# Editing a nanobody against an ArnR1-like winged helix-turn-helix protein

The target is an ArnR1-like winged helix-turn-helix domain-containing protein from a Thermoprotei archaeon.

Target sequence: MRMREKHRDVHVAYEILEAIRKRQIATVRQVIKDTGLSSRTVVDYVRWLEEKGWIISQLVGRSKLMMLTDEGEAILEKLAEIITQFRGR

Starting nanobody, numbered sequentially along the chain: QVKLQESGGGLVQPGGSLRLSCASSVPVSRIVAMGWYRQAPGKQRELVAGIFLLGRIKYADSVKGRFTISRDDAKNTVFLQMNSLTTEDTAVYYCNARILEDDDVLDYWGQGTQVTVSS

Backbone model:
Amino acid sequence: MRMREKHRDVHVAYEILEAIRKRQIATVRQVIKDTGLSSRTVVDYVRWLEEKGWIISQLVGRSKLMMLTDEGEAILEKLAEIITQFRGR
Amino acid sequence: QVKLQESGGGLVQPGGSLRLSCASSVPVSRIVAMGWYRQAPGKQRELVAGIFLLGRIKYADSVKGRFTISRDDAKNTVFLQMNSLTTEDTAVYYCNARILEDDDVLDYWGQGTQVTVSS
Repeated sequence: MRMREKHRDVHVAYEILEAIRKRQIATVRQVIKDTGLSSRTVVDYVRWLEEKGWIISQLVGRSKLMMLTDEGEAILEKLAEIITQFRGR
Repeated sequence: QVKLQESGGGLVQPGGSLRLSCASSVPVSRIVAMGWYRQAPGKQRELVAGIFLLGRIKYADSVKGRFTISRDDAKNTVFLQMNSLTTEDTAVYYCNARILEDDDVLDYWGQGTQVTVSS
């Protein structure tokens, strides 16, 4: 099976998905602000997360609005469980 | 100024129906999501039904098949048809609109309308 060319940082994906979930609907600007990640990183991950079917987006004026899909909510819950166990007791 | 006006709440017997309405003072072009939340005494406010990005509709699991959300874009109004009501549906129901302002999505809330399901 052929892998995608880029390796994705699970922690970065988690932070972006969580920032969107907390707002339910978020702009790219809000996610950049909430996560402290560069705009290049956020834009690149958002494109990938859409391809995975974990978020949907809509352009309204100059703003890109995003929300999680049901699949995105499910993967985020699993990621949160794993991360909690890694941080210990 | 964003104003949301709910109507249609009241007292109803178990098994009965109610239809809530929420009219918005802002044009539909500025509204990115509209819906209904509820808060029962001692509980947190929870989503009941909403219309979100790309017309995506979400329902709380507890109301699926009983409640229907719809929207009249020409009147900037969202409706919640509530059927087969039970005492567990008793709560204050709030209209919510999410509006894009200066590249931020902001929440606006109505005053709330009481729904009481009691025999």

The interfaces are generated by a model and the effects on binding are predicted from them, so nothing here is measured.

## A33G

A33G scores above the starting design and becomes the reference, the best design so far. Alanine and glycine at this CDR1 position both only graze the target's I25. Elsewhere, binder R98 gains contact with target I25 and binder D104 with target Q30, while binder Y37 and R98 lose their hydrogen bonds to target Q24. Removing the methyl group may let the loops settle differently, though the contacts give no clear explanation.

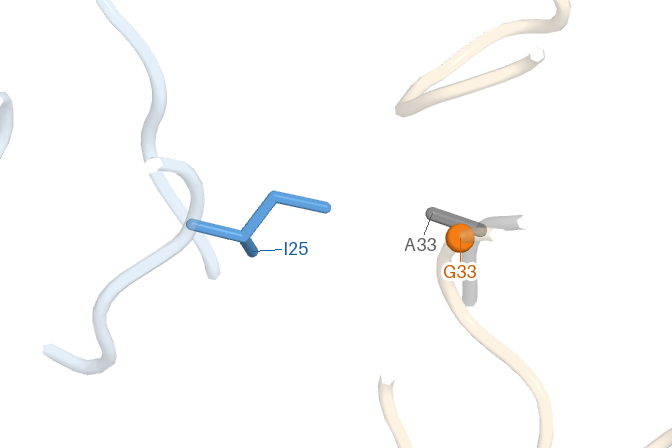
A33G beside target I25, with the old side chain in gray, the new in orange and target residues in blue. Here and below, any dashes link polar atoms that lie close in one sampled model; a bond that most other predictions lack is treated as absent in the text.

## V32I + L54S

V32I + L54S comes out far behind in the prediction and is dropped. In CDR1, isoleucine meets target I25 and L65 as valine does. In CDR2, serine keeps the backbone hydrogen bond to target Q58 but trades leucine's packing there for another hydrogen bond. Binder V105 also leaves target L65. Lost nonpolar contact may be the cost, but the two edits cannot be separated.

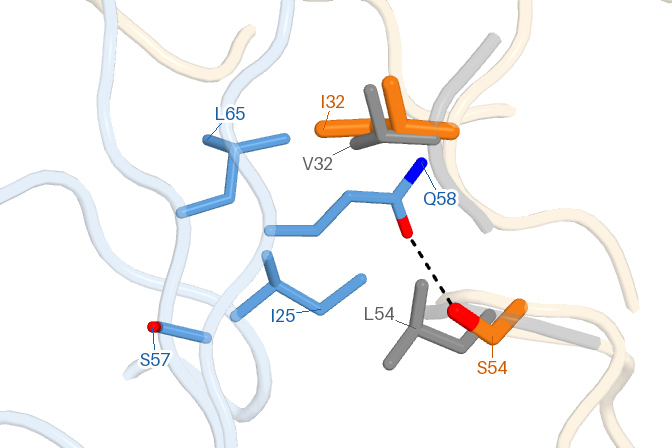
V32I + L54S with target I25, S57, Q58 and L65.

## L54Y

L54Y scores above the reference and replaces it. Leucine lies against target Q58 and makes a backbone hydrogen bond to it. Tyrosine spreads across target S57 and Q58 and bonds to the backbone of S57 instead, while binder K58 gains a hydrogen bond to the backbone of target L68. A side chain that offers both packing and a polar group plausibly suits this partly polar strand.

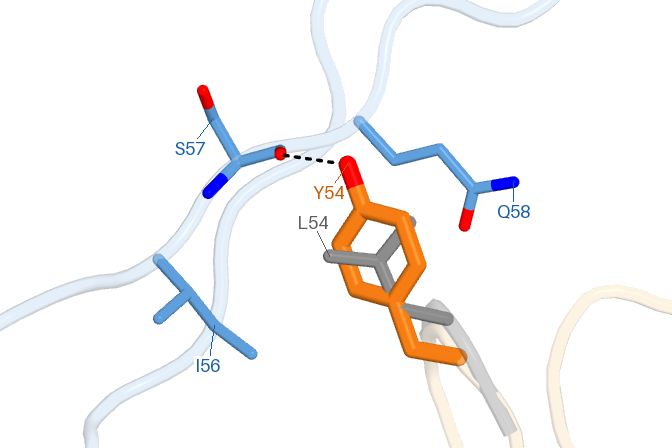
L54Y with target I56, S57 and Q58.

## R56I + R98K

R56I + R98K comes out ahead in the prediction, and both edits join the reference. In CDR2, arginine rests on the target's I56 and M67, which isoleucine only brushes. In CDR3, lysine preserves arginine's hydrogen bond to the backbone of target R23 and its packing against target Q24 and I25. No new contact explains the gain. Shedding a positive charge may help against this basic target, but neither edit can take the credit alone.

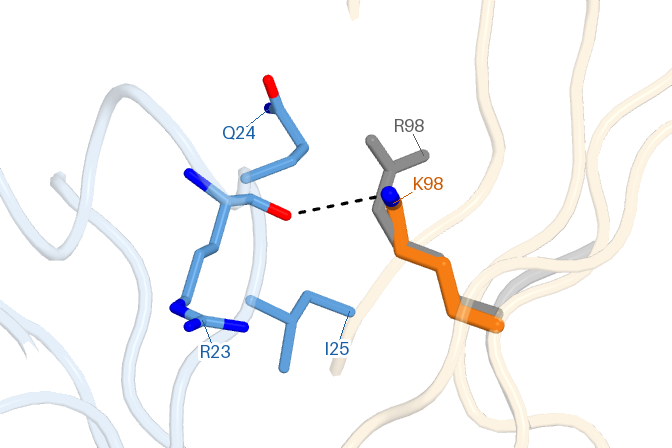
R98K with target R23, Q24 and I25.

## L53E

L53E scores below the reference. Leucine in CDR2 nestles among target I25, L65, M66 and M67, a hydrophobic patch formed by a loop and a strand. Glutamate abandons it for target V60, and neighbouring binder Y54 loses its hold on target S57. The likely reason is that a carboxylate is costly to bury without a polar partner.

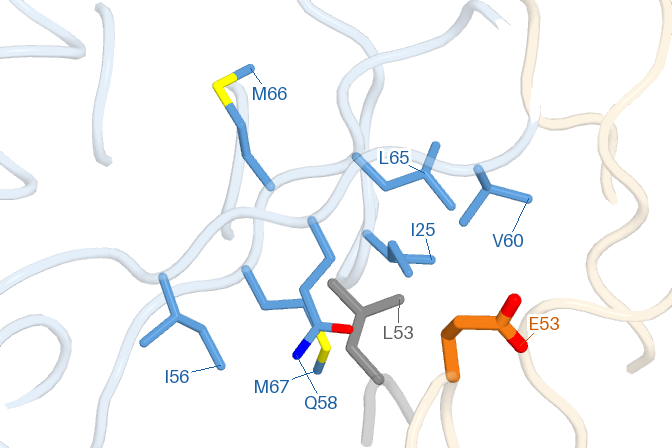
L53E with target I25, I56, Q58, V60, L65, M66 and M67.

## F52I

With F52I, the mutant falls behind in the prediction. The CDR2 phenylalanine covers target Q24, I25 and M67, whereas isoleucine misses Q24. Next door, binder L53 loses target I25 and M66. Hydrophobicity alone seems insufficient here: a side chain that branches close to the backbone may disturb the seating of its neighbour.

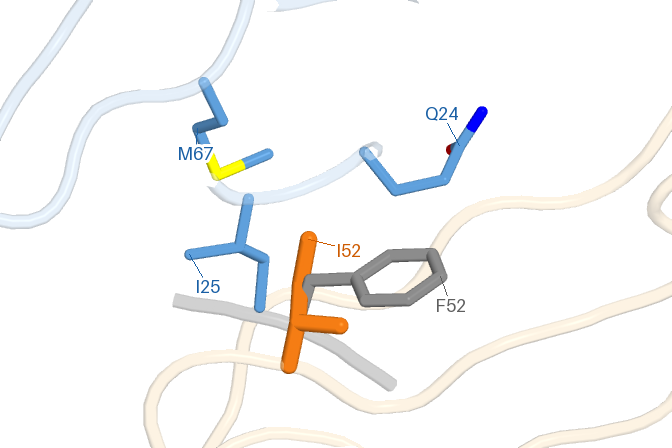
F52I with target Q24, I25 and M67.

## Y54Q + D103G

Y54Q + D103G scores about level with the reference, which stays in place. Glutamine only skims target I56, S57 and Q58 and lacks tyrosine's hydrogen bond. In CDR3, glycine gives up aspartate's packing against target R29 and its hydrogen bond to target S63, but keeps the backbone bond to target T27. Unless the edits offset each other, the lost contacts matter little, so Y54's earlier advantage may not rest on its own contacts.

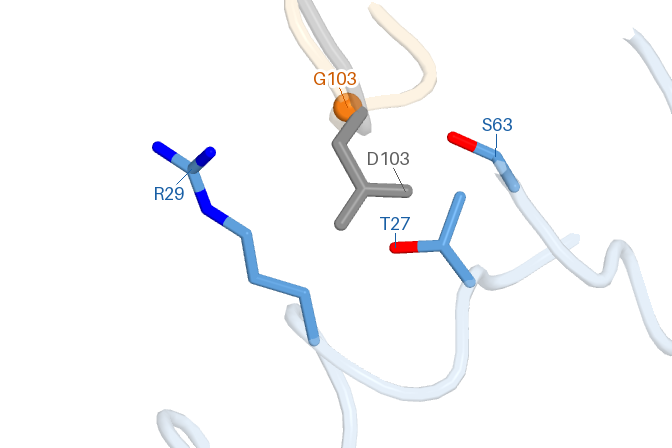
D103G with target T27, R29 and S63.

## G33W + D103E

G33W + D103E scores far below the reference. Where glycine hardly reaches target I25, tryptophan presses against target Q24, I25 and M67, and binder L53 loses target I25 and L65. E103 keeps aspartate's contacts with target T27 and R29 but not the bond to S63. The bulky ring is the likelier culprit, since it claims surface already used by binder F52 and L53, though it is not tested alone.

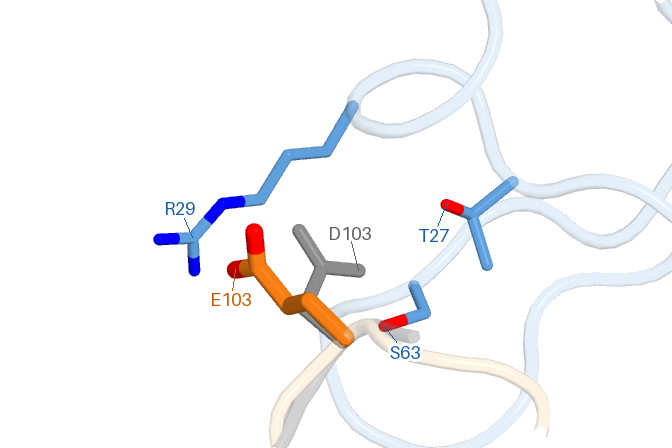
D103E with target T27, R29 and S63.

## D102E

D102E leaves the prediction essentially unchanged and is not adopted. This CDR3 residue's backbone hydrogen bond switches from target R29 to target S63. Both acids engage through the main chain, which may be why the extra methylene makes little difference.

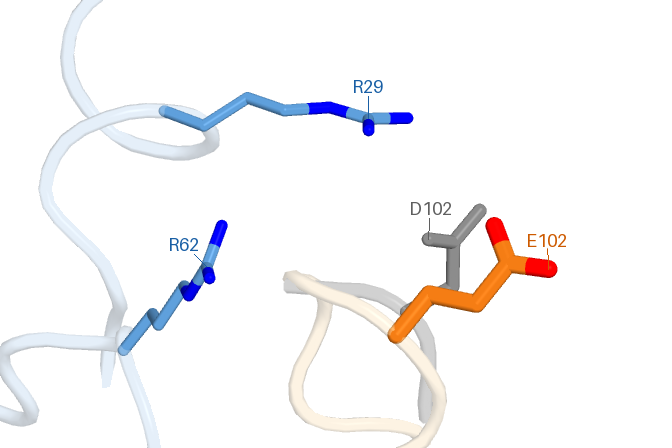
D102E with target R29 and R62.

## D104H

D104H scores on a par with the reference and is set aside. Aspartate in CDR3 forms a salt bridge with target R29 and leans on Q30 in the same helix. Histidine lies against both without the ion pair. The salt bridge may be worth little once the cost of shedding water is paid, or the ring's packing may replace it.

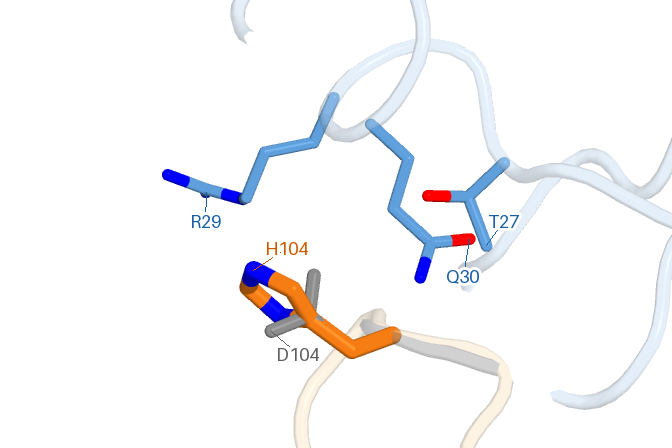
D104H with target T27, R29 and Q30.

## D102G + D103G

D102G + D103G comes out neither ahead nor behind, so the reference stands. The glycines retain the backbone hydrogen bonds to target R29 and T27, respectively. D103's side-chain contacts with target R29 and S63 vanish, while binder D104 gains a salt bridge to target K33. This stretch of CDR3 appears to rely mainly on its backbone.

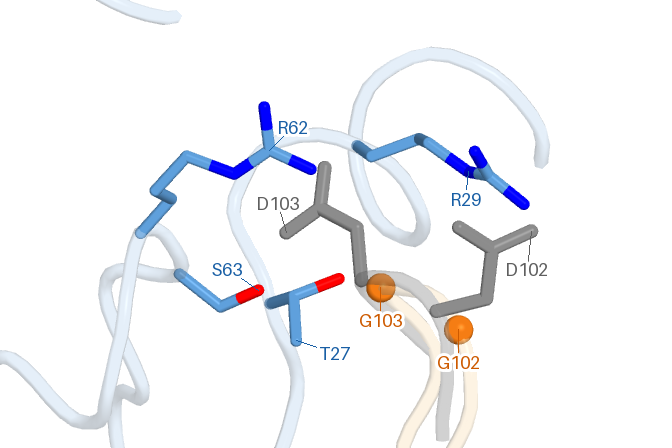
D102G + D103G with target T27, R29, R62 and S63.

## Y54W + D103W

Y54W + D103W comes out behind in the prediction. W54 extends beyond tyrosine's footprint to target I25, L65 and M67, and hydrogen bonds to target Q58 instead of S57. Binder L53 meanwhile loses target L65, M66 and M67. W103 still meets target T27 and R29 but drops the bond to S63. Either edit may contribute, but W54 appears to win its extra contacts at the expense of L53.

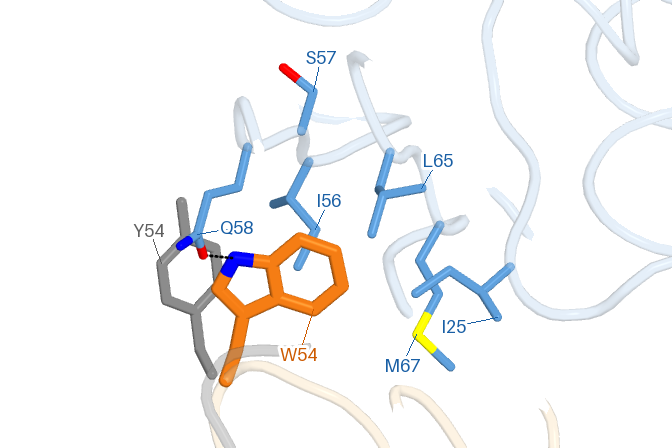
Y54W with target I25, I56, S57, Q58, L65 and M67.

## Y54Q + D102G

For Y54Q + D102G, the prediction is about the same as for the reference, and neither edit is kept. Glutamine again trades tyrosine's packing and hydrogen bond for a light touch on target I56, S57 and Q58. G102 loses the backbone bond to target R29 and just grazes target S63. A second level result with Q54 suggests that this position does not require a ring.

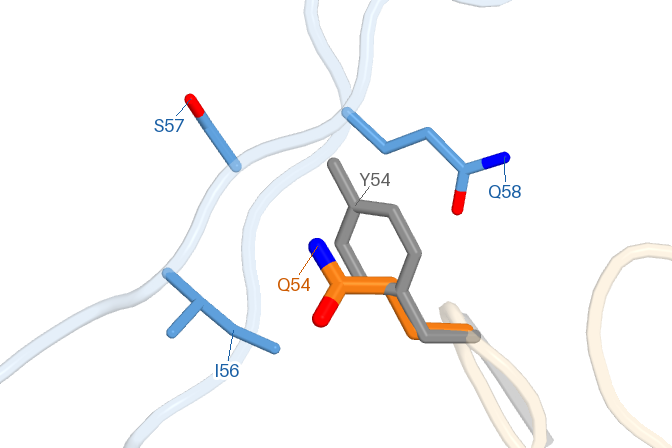
Y54Q with target I56, S57 and Q58.

## L53D + D103N

L53D + D103N scores below the reference. Aspartate leaves leucine's hydrophobic patch and makes only glancing contact with target Q58 and V60, while binder Y54 loses target I56 and S57. N103 keeps the hydrogen bonds to target T27 and S63, though not the packing against R29. The resemblance to L53E points to the acid at position 53 as the probable cause.

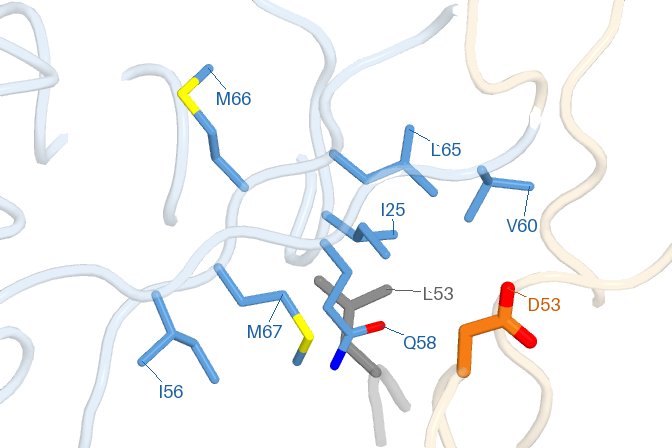
L53D with target I25, I56, Q58, V60, L65, M66 and M67.

## D102G

D102G alone scores much like the reference and is not carried forward. The backbone hydrogen bond to target R29 gives way to a faint contact with target S63. Neither that bond nor the negative charge appears essential.

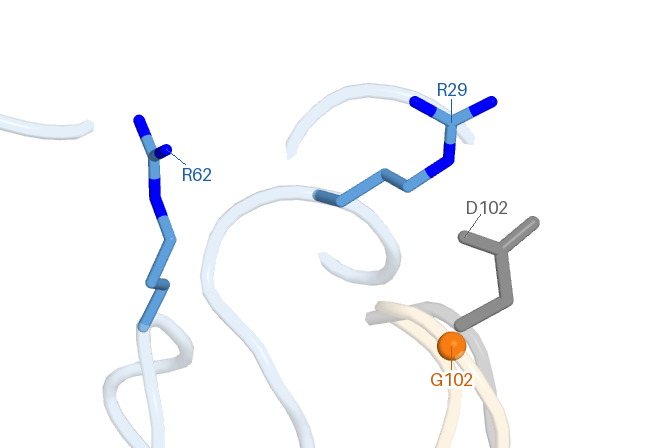
D102G with target R29 and R62.

## I56V + L100W

The I56V + L100W mutant trails the reference in the prediction. Valine, like isoleucine, only brushes the target's I56 and M67. In CDR3, leucine fits against target V60, S63 and L65. Tryptophan keeps V60 and S63, adds target G61 and a hydrogen bond to S63, but loses L65. The larger ring may fit this surface poorly, although a contribution from I56V cannot be excluded.

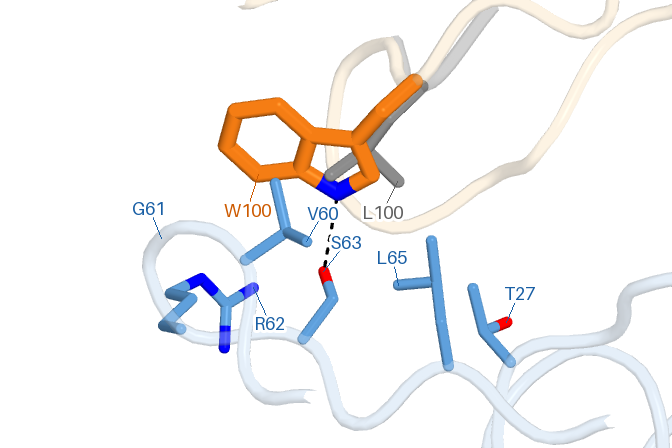
L100W with target T27, V60, G61, R62, S63 and L65.

## F52L + Y54F

F52L + Y54F comes out roughly even with the reference, which is retained. L52 holds target I25 and M67 but loses Q24. F54 still covers target I56, S57 and Q58, without tyrosine's hydrogen bond. Isoleucine at 52 also loses Q24 yet scores lower, so the difference may be that binder L53 keeps its contacts in this mutant.

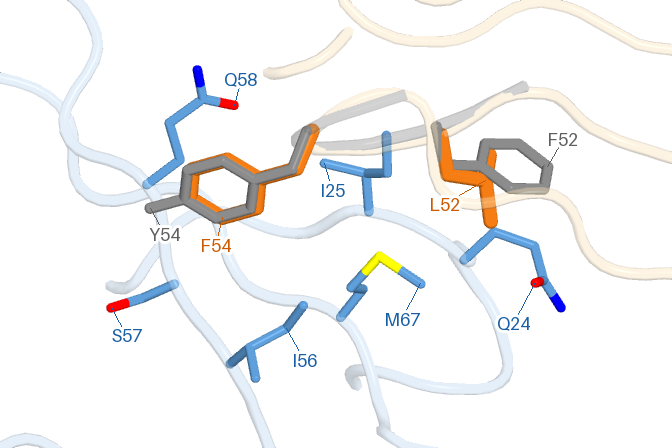
F52L + Y54F with target Q24, I25, I56, S57, Q58 and M67.

## V32M

V32M makes no appreciable difference to the prediction and is left out. Methionine keeps valine's contact with target L65 and also reaches target V60. There seems to be room for a longer, flexible side chain here, but little reward for it.

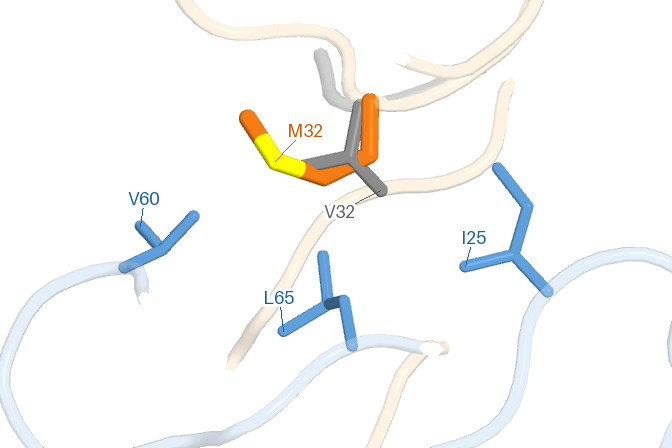
V32M with target I25, V60 and L65.

## Y54F + L100F

Y54F + L100F scores below the reference. F54 keeps only target Q58 from tyrosine's contacts. F100 meets target V60, S63 and L65 just as leucine does, but binder L53 loses target I25, M66 and M67. Because Y54F is tolerated alongside F52L, suspicion falls on the ring at 100, which may shift the nanobody enough to unseat L53.

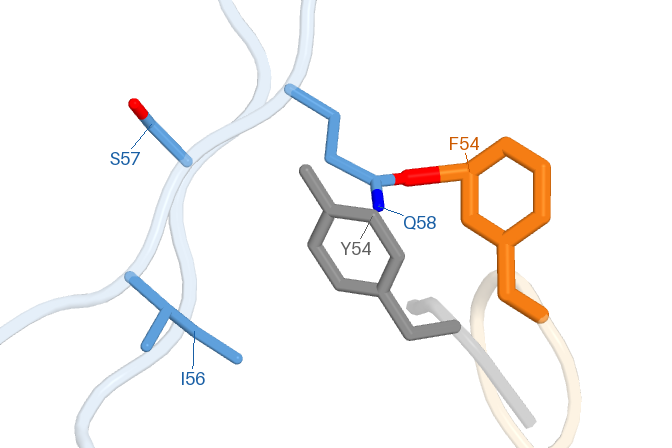
Y54F with target I56, S57 and Q58.

## The best design

The best design carries A33G + L54Y + R56I + R98K. It comes out far ahead of the starting nanobody in the prediction, and its interface is modelled with confidence.

Final sequence: QVKLQESGGGLVQPGGSLRLSCASSVPVSRIVGMGWYRQAPGKQRELVAGIFLYGIIKYADSVKGRFTISRDDAKNTVFLQMNSLTTEDTAVYYCNAKILEDDDVLDYWGQGTQVTVSS

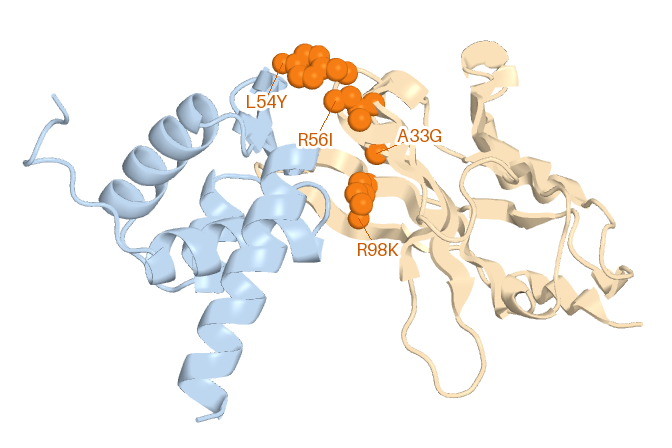
The final complex, with the target in pale blue, the binder in pale orange and side chains that differ from the start as orange spheres.

## What this target wants from a binder

The predictions favor a close nonpolar fit to target I25, L65, M66 and M67. Binder L53 is central to it, with V32, F52, L100 and V105 around it. Position 52 suits phenylalanine, and apparently leucine, better than isoleucine. Leucine is preferred at 100, and glycine at 33.

Along target I56, S57 and Q58, tyrosine at binder position 54 scores above leucine, while glutamine and phenylalanine can hold level in paired edits. Binder I56 and K98 are favored as a pair, with K98 bonding to the backbone of target R23. Binder K58 reaches the backbone of target L68 and forms a salt bridge with E73, though it is never varied.

Binder positions 102 to 104 are more forgiving. Their acids can be replaced at little predicted cost, and the backbone bond from 103 to target T27 survives every substitution tried there.

The predictions argue against an acid at 53 and, with less certainty because the edits come in pairs, against serine at 54, tryptophan at 33 or 54, and aromatic rings at 100. Above all, they favor leaving L53 seated in its hydrophobic patch over adding contacts that displace it.